A nanobody against a Tsi6 domain-containing protein

The starting design is a 121-residue nanobody that rests all three binding loops on a mostly helical surface of its target, a Tsi6 domain-containing protein from Pseudomonadota.

Target sequence: MNERIELLLRAQNQCGKLMVMYPENITLQSIDSQIQYLIDLENGVTNDRSKLSQIIIGVQTAREIEGLDENAADIFYKVASEAKLM

Starting design: QLQLVESGGGLVQAGGSMRLSCAASGTGNILLMGWHRQAPGKQRELVARIVYDITYYDDSVKGRFTISRDNTKNTVYLQMNSLKVEDTAVYYCAALVTSPDLVNIPPTYYWGQGTQVTVSS

Predicted structure:
């Protein structure tokens, strides 16, 4: 398992922990969908790179996650940075 | 459209065990499943939730109840052990269906019809 997949899976786990606590939070659901897309892209489940321009995890984290969970925010920022390299 | 059907409820003596099932049928990718309960004269309250393999329990049921999910059958279970009279309630299954849009679609949350659990002393 490469370091990118490890980061993405860790982020998915962290997002899941927040979603079980805040199931109606639309931003968490959006972040989860974006992380799953990145996982699918990295694993070759999809070759559709056009959605990379729709990744806004960094902005979402700054607006809504930092105040909710600082540890999750740090992980989501790393995902946002990694997505730019994909 | 998603339909949720609970089963497994009934009458059980305090200290006993019971397993509830909730089968989901219809379209959509189910992200989150959970159980809530409503006792007579009370508001519906959370019991447990599951996303992937991550679980969350209300403090009143921790250590006694276990939520699990079989994704091949789109079914969620609630194993209830060490039942108490205060666990008497209608138990409702709930599910959240994911959106294909990455950013800007409201969630769709579905409820079952409920199954009665009665714990007698």
């Amino acid at each position: 398992m490469n370091e990118r997949i490890e980061l993405l899976l860790r982020a998915q786990n962290q997002c899941g922990k927040l979603m079980v606590m805040y199931p109606e939070n639309i931003t968490l659901q959006s972040i989860d969908s974006q992380i799953q897309y990145l996982i699918d892209l990295e694993n070759g489940v999809t070759n559709d790179r056009s959605k990379l321009s729709q990744i806004i995890i960094g902005v979402q984290t700054a607006r809504e996650i930092e105040g909710l969970d600082e540890n999750a925010a740090d992980i989501f920022y790393k995902v946002a940075s990694e997505a730019k390299l994909m | 459209q998603l339909q949720l059907v609970e089963s497994g409820g009934g009458l059980v003596q305090a200290g006993g065990s019971m397993r509830l099932s909730c089968a989901a049928s219809g379209t959509g990718n189910i992200l989150l499943m959970g159980w809530h309960r409503q006792a007579p004269g009370k508001q519906r309250e959370l019991v447990a939730r599951i996303v992937y393999d991550i679980t969350y329990y209300d403090d009143s049921v921790k250590g006694r109840f276990t939520i699990s999910r079989d994704n091949t059958k789109n079914t969620v279970y609630l194993q209830m052990n060490s039942l108490k009279v205060e666990d008497t309630a209608v138990y409702y299954c709930a599910a959240l269906v994911t959106s294909p849009d990455l950013v800007n679609i409201p969630p769709t949350y579905y409820w079952g019809q409920g199954t009665q659990v009665t714990v007698s002393s």

Numbering is sequential along each chain and follows no antibody scheme. CDR1 touches target Met19 and Pro23, CDR2 gathers around target Val20, and CDR3 reaches from target Ile26 to Ile56. All structures, and all judgments of whether binding rises, falls or holds, are computed rather than measured. Each round mutates the best binder so far, called the reference, and is compared with it.

Round 1 makes Asn29Arg in CDR1, where the asparagine has no steady target contact. The mutation is predicted to enhance affinity and becomes the reference. Arg29 forms a salt bridge with target Asp32, which probably outweighs the packing that binder Tyr52 loses there.

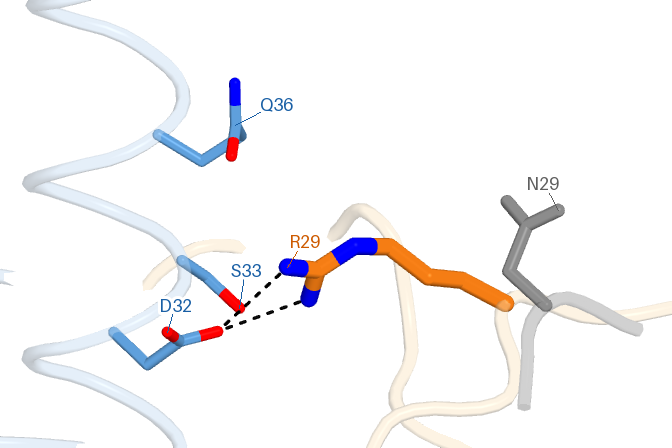
Asn29Arg, with the old side chain gray, the new one orange, and target Asp32, Ser33 and Gln36 blue. Throughout, dashed lines are the polar contacts of just the one model drawn; the text follows the consensus of the predictions, so the two can differ.

Round 2 tries Arg49Tyr in CDR2. The arginine hydrogen-bonds to the backbone of target Val20 and lies against Val20 and Pro23. Predicted binding is down. Tyrosine keeps only Pro23, and several neighbouring contacts disappear, suggesting that a rigid ring cannot replace the long, flexible donor.

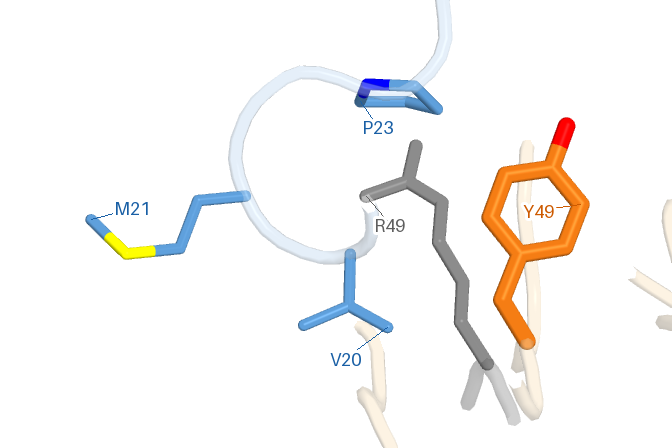
Arg49Tyr beside target Val20, Met21 and Pro23.

Round 3 combines Leu32Ile/Tyr52Arg. The leucine touches target Pro23, while the tyrosine hydrogen-bonds to target Gln12 and Asp32. The computed verdict is improved binding, and both mutations are kept. Ile32 adds target Met19, while Arg52 bonds to the Gln12 backbone and forms a salt bridge with Asp32. Charge pairing plausibly helps, but neither mutation can be credited alone.

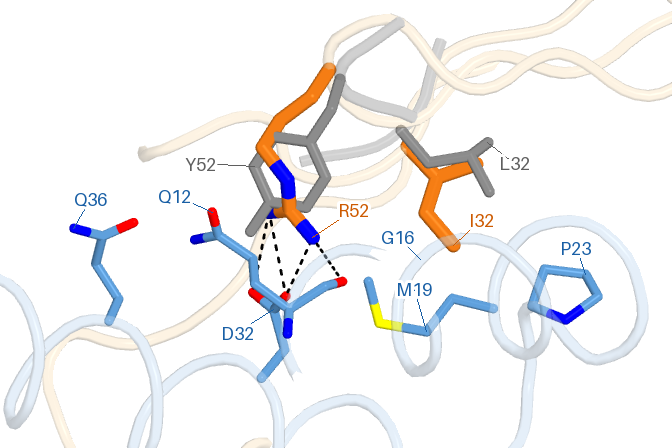
Leu32Ile/Tyr52Arg with target Gln12, Met19, Pro23 and Asp32.

Round 4 tests Leu31His, replacing a CDR1 leucine that rests on target Met19 and Gln29. The variant is predicted to reduce affinity. Histidine retains both contacts and adds hydrogen bonds to target Asp32 and Ser33. These may not repay the cost of stripping water from a polar ring.

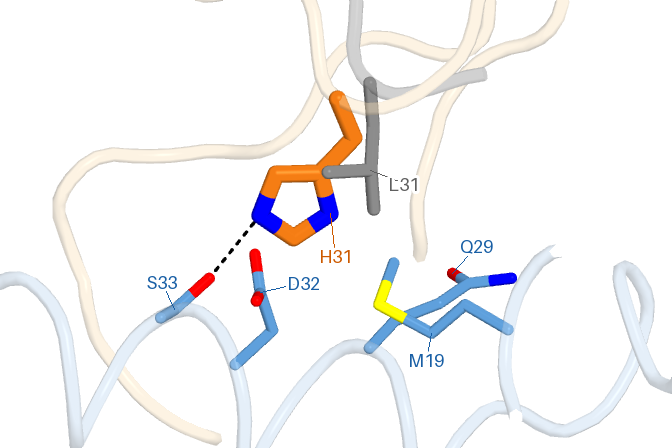
Leu31His among target Met19, Gln29, Asp32 and Ser33.

Round 5 makes Tyr56Ala in CDR2, where the ring covers target Val20 and Met21. Predicted binding is flat, so the reference stands. Alanine reaches only Val20, which suggests that the ring brings little net benefit.

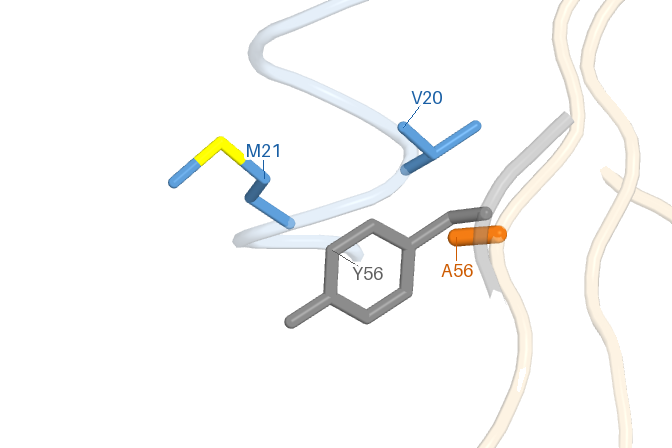
Tyr56Ala beside target Val20 and Met21.

Round 6 tries Tyr56Leu against the same two target residues. Modelled binding improves, and Leu56 joins the reference. Leucine touches both Val20 and Met21, and its aliphatic shape may fit this nonpolar patch better than the ring does.

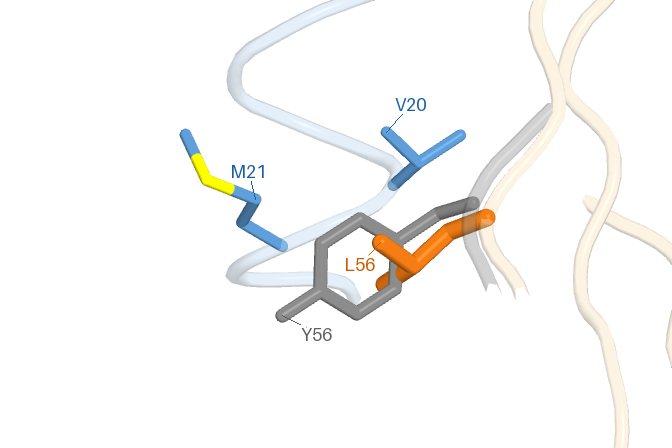
Tyr56Leu beside target Val20 and Met21.

Round 7 changes that leucine on the Val20 and Met21 patch with Leu56Gln. This is expected to reduce affinity. Glutamine loses Met21, and binder Leu102 loses its backbone hydrogen bond to target Ser30. An amide probably suits the greasy patch less well.

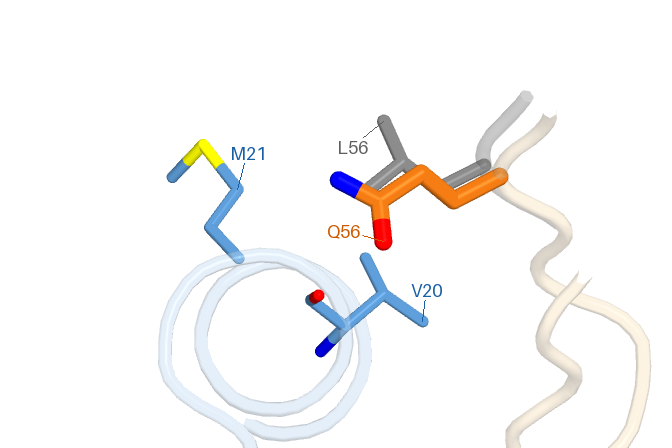
Leu56Gln beside target Val20 and Met21.

Round 8 makes Pro106Lys in CDR3, where the proline only grazes target Ile26. Predicted binding is up, and the mutation is carried forward. Lysine finds no steady partner, but binder Ile105 now meets target Gln29. The benefit may be indirect, with the loop settling differently once freed from proline.

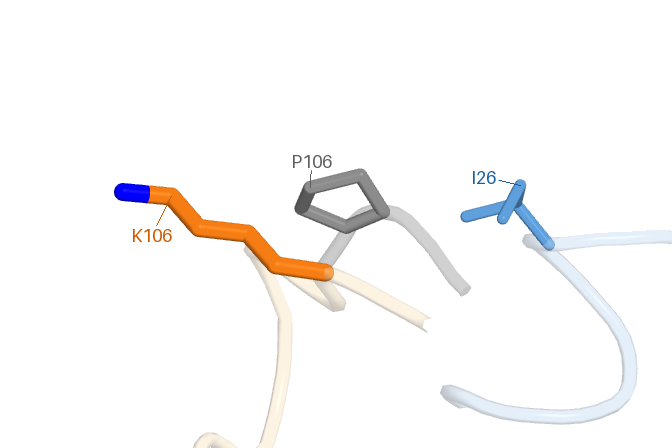
Pro106Lys near target Ile26.

Round 9 tests Arg49Thr, replacing the arginine that spans target Val20 and Pro23. The computed verdict is worsened binding. Threonine still touches Val20 but loses Pro23 and the backbone hydrogen bond, probably because it is too short.

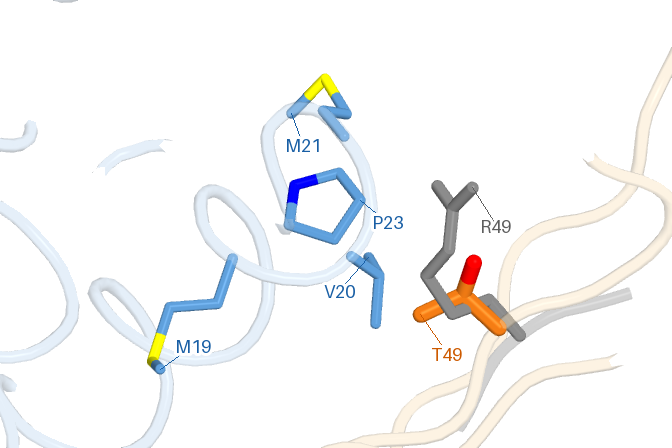
Arg49Thr with target Val20 and Pro23.

Round 10 tries Tyr109Asp in CDR3. The tyrosine bonds to the backbone of target Pro23 and leans on Glu24. The change is predicted to be affinity-neutral and is not kept. Aspartate makes no lasting contact, so either this loop contact matters little or gains elsewhere, such as a hydrogen bond from binder Arg29 to target Ser33, compensate.

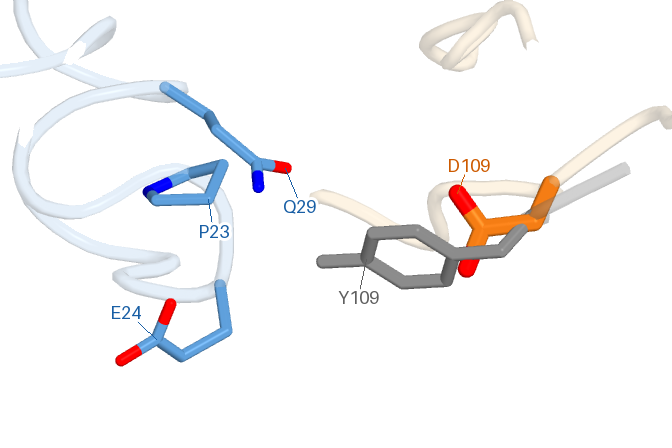
Tyr109Asp near target Pro23, Glu24 and Gln29.

Round 11 makes Asp53Ser at a CDR2 position with no steady target partner. Predicted binding is flat, and Asp53 stays. Serine has no partner either, which likely explains the indifference.

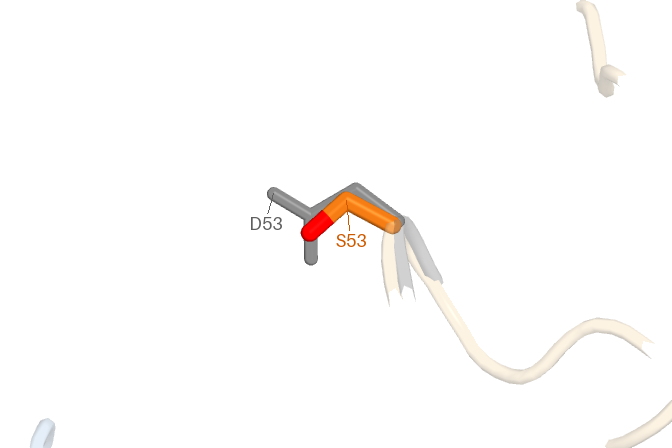
Asp53Ser, with no target residue close enough to draw.

Round 12 tests Val103Ile in CDR3, where valine touches target Ile56. Modelled binding holds steady, leaving the reference unchanged. Isoleucine keeps Ile56 and also reaches target Gln34, an addition that seems to be worth little.

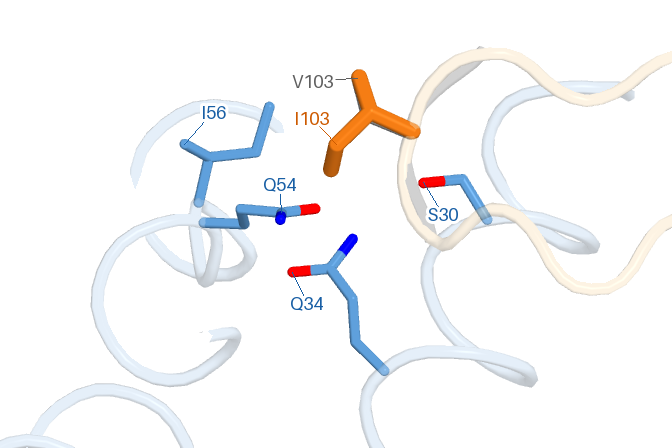
Val103Ile with target Gln34 and Ile56.

Round 13 tries Leu31Tyr at the leucine lying against target Met19 and Gln29. The variant is predicted to lower affinity. Tyrosine keeps both and hydrogen-bonds to Gln29, but binder Leu56 loses target Met21. As with histidine, a polar ring seems to fit less well despite extra hydrogen bonding.

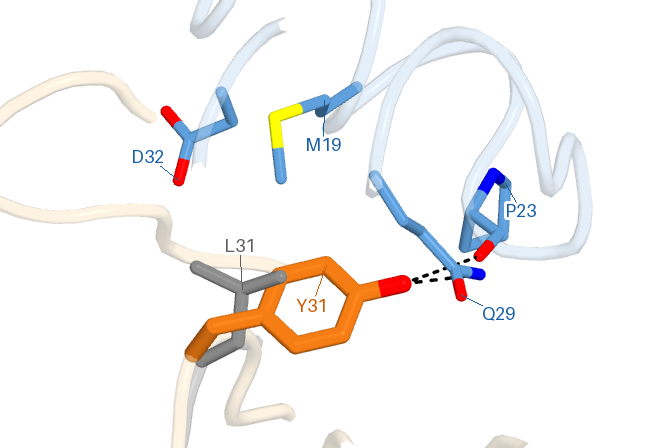
Leu31Tyr with target Met19 and Gln29.

Round 14 makes Arg49Ser, again at the arginine holding target Val20 and Pro23. Predicted binding is sharply down. Serine merely brushes Val20, apparently giving up both the backbone bond and the packing that threonine retains.

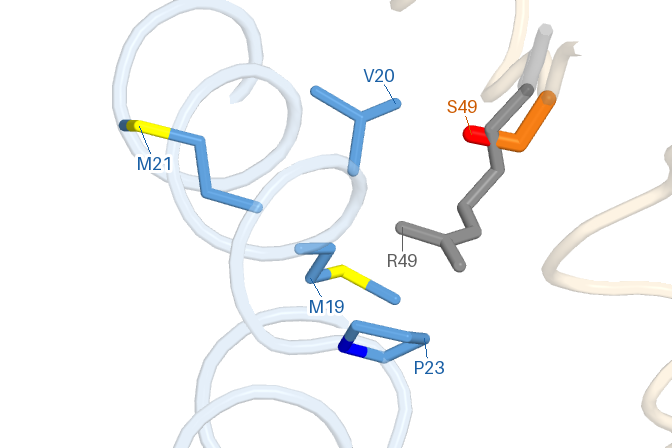
Arg49Ser with target Val20 and Pro23.

Round 15 tests Arg49Gly, removing that side chain from Val20 and Pro23 altogether. The computed verdict is much worse binding. Glycine scarcely meets Val20, and binder Arg52 loses its backbone bond to target Gln12. Binder Ile32 and Leu46 pick up contacts with Val20, evidently too little to replace arginine.

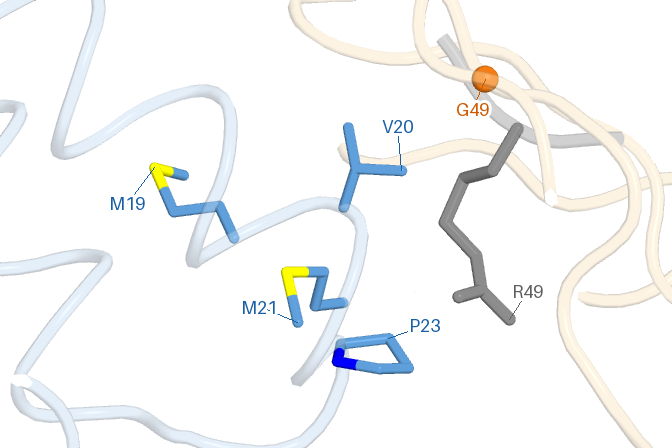
Arg49Gly with target Val20 and Pro23.

Round 16 tries Arg52Glu, where arginine bonds to target Gln12 and pairs with Asp32. A large loss of affinity is predicted. Glutamate makes neither interaction and only skims Gln12. Its negative charge is probably also repelled by Asp32.

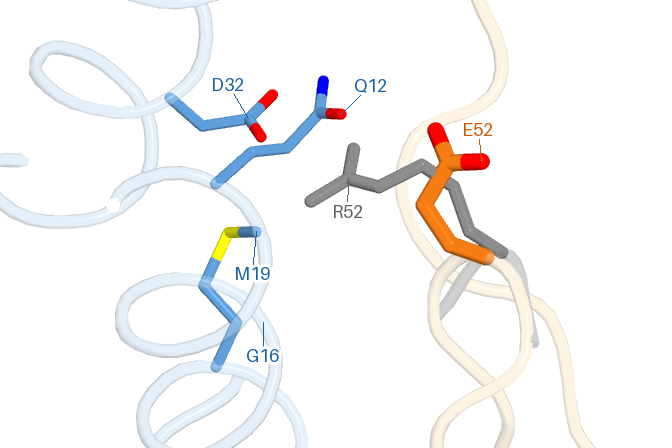
Arg52Glu with target Gln12 and Asp32.

Round 17 combines Leu31Phe/Arg49Thr. The leucine contacts target Met19 and Gln29, and the arginine contacts Val20 and Pro23. Predicted binding is down. Phenylalanine keeps leucine's partners, while threonine again lacks Pro23 and the backbone bond. Arg49Thr is unfavorable alone, so the phenylalanine need not be at fault.

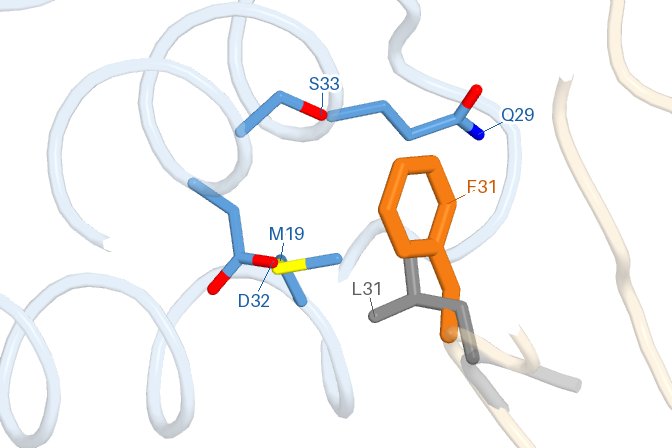
Leu31Phe among target Met19, Gln29, Asp32 and Ser33.

Round 18 combines Val51Ile/Ile54Asn in CDR2. The valine touches target Met19 and Val20, while the isoleucine lies along Asn13, Gly16, Lys17 and Val20. Modelled binding is steady, and neither mutation is kept. Ile51 adds Gly16, while Asn54 gains hydrogen bonds to Asn13 and loses Val20. The two effects may be small or may cancel.

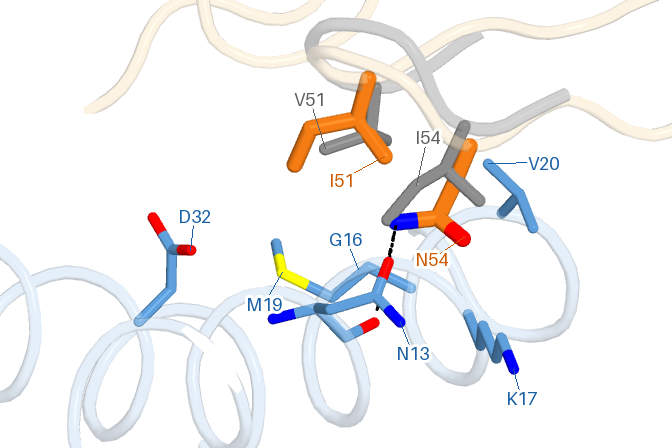
Val51Ile/Ile54Asn along target Asn13, Gly16, Lys17, Met19 and Val20.

Round 19 makes Val51Leu at the valine resting on target Met19 and Val20. The change is predicted to be affinity-neutral, so valine stays. Leucine trades Val20 for target Gly16, suggesting that this site accepts several aliphatic shapes.

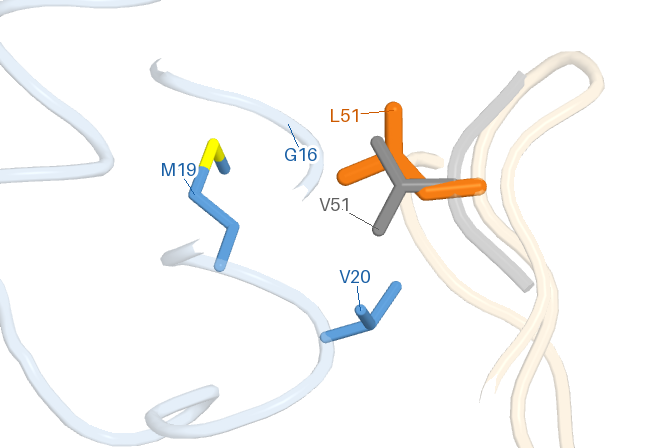
Val51Leu with target Gly16, Met19 and Val20.

The best design is the reference from round 8, Asn29Arg/Leu32Ile/Tyr52Arg/Tyr56Leu/Pro106Lys. It is predicted to bind far better than the start, and its interface is modelled with confidence.

Final design: QLQLVESGGGLVQAGGSMRLSCAASGTGRILIMGWHRQAPGKQRELVARIVRDITLYDDSVKGRFTISRDNTKNTVYLQMNSLKVEDTAVYYCAALVTSPDLVNIKPTYYWGQGTQVTVSS

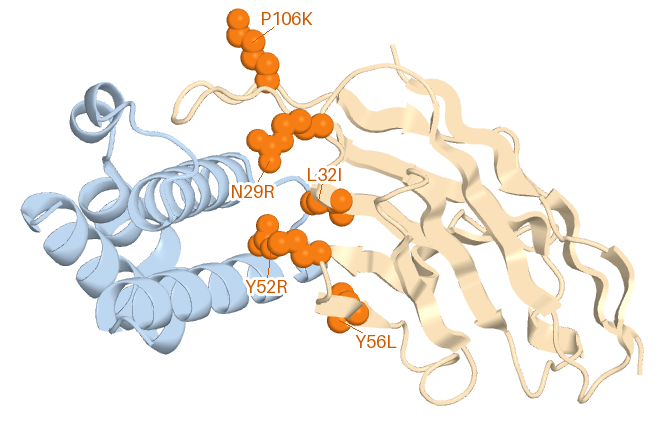
The final complex, with the target pale blue, the binder pale orange and the side chains that differ from the start as orange spheres.

For this target, the predictions favor two arginine anchors on the binder: Arg49, reaching the target's Val20 backbone and Pro23, and Arg52, engaging Gln12 and Asp32. Arginine is also favored at binder position 29, although its salt bridge is not a steady contact in the final model. Around target Met19, Val20 and Met21 they favor aliphatic side chains, with leucine at binder positions 31 and 56 and some latitude at 51. In CDR3, binder Leu96, Leu102, Val103, Ile105 and Pro107 supply nonpolar packing, and lysine is preferred to proline at 106.

The predictions argue against short side chains or tyrosine at binder position 49, negative charge at 52, polar rings at 31 and glutamine at 56. An extra hydrogen bond is not by itself a reason to give up a well-fitting nonpolar side chain.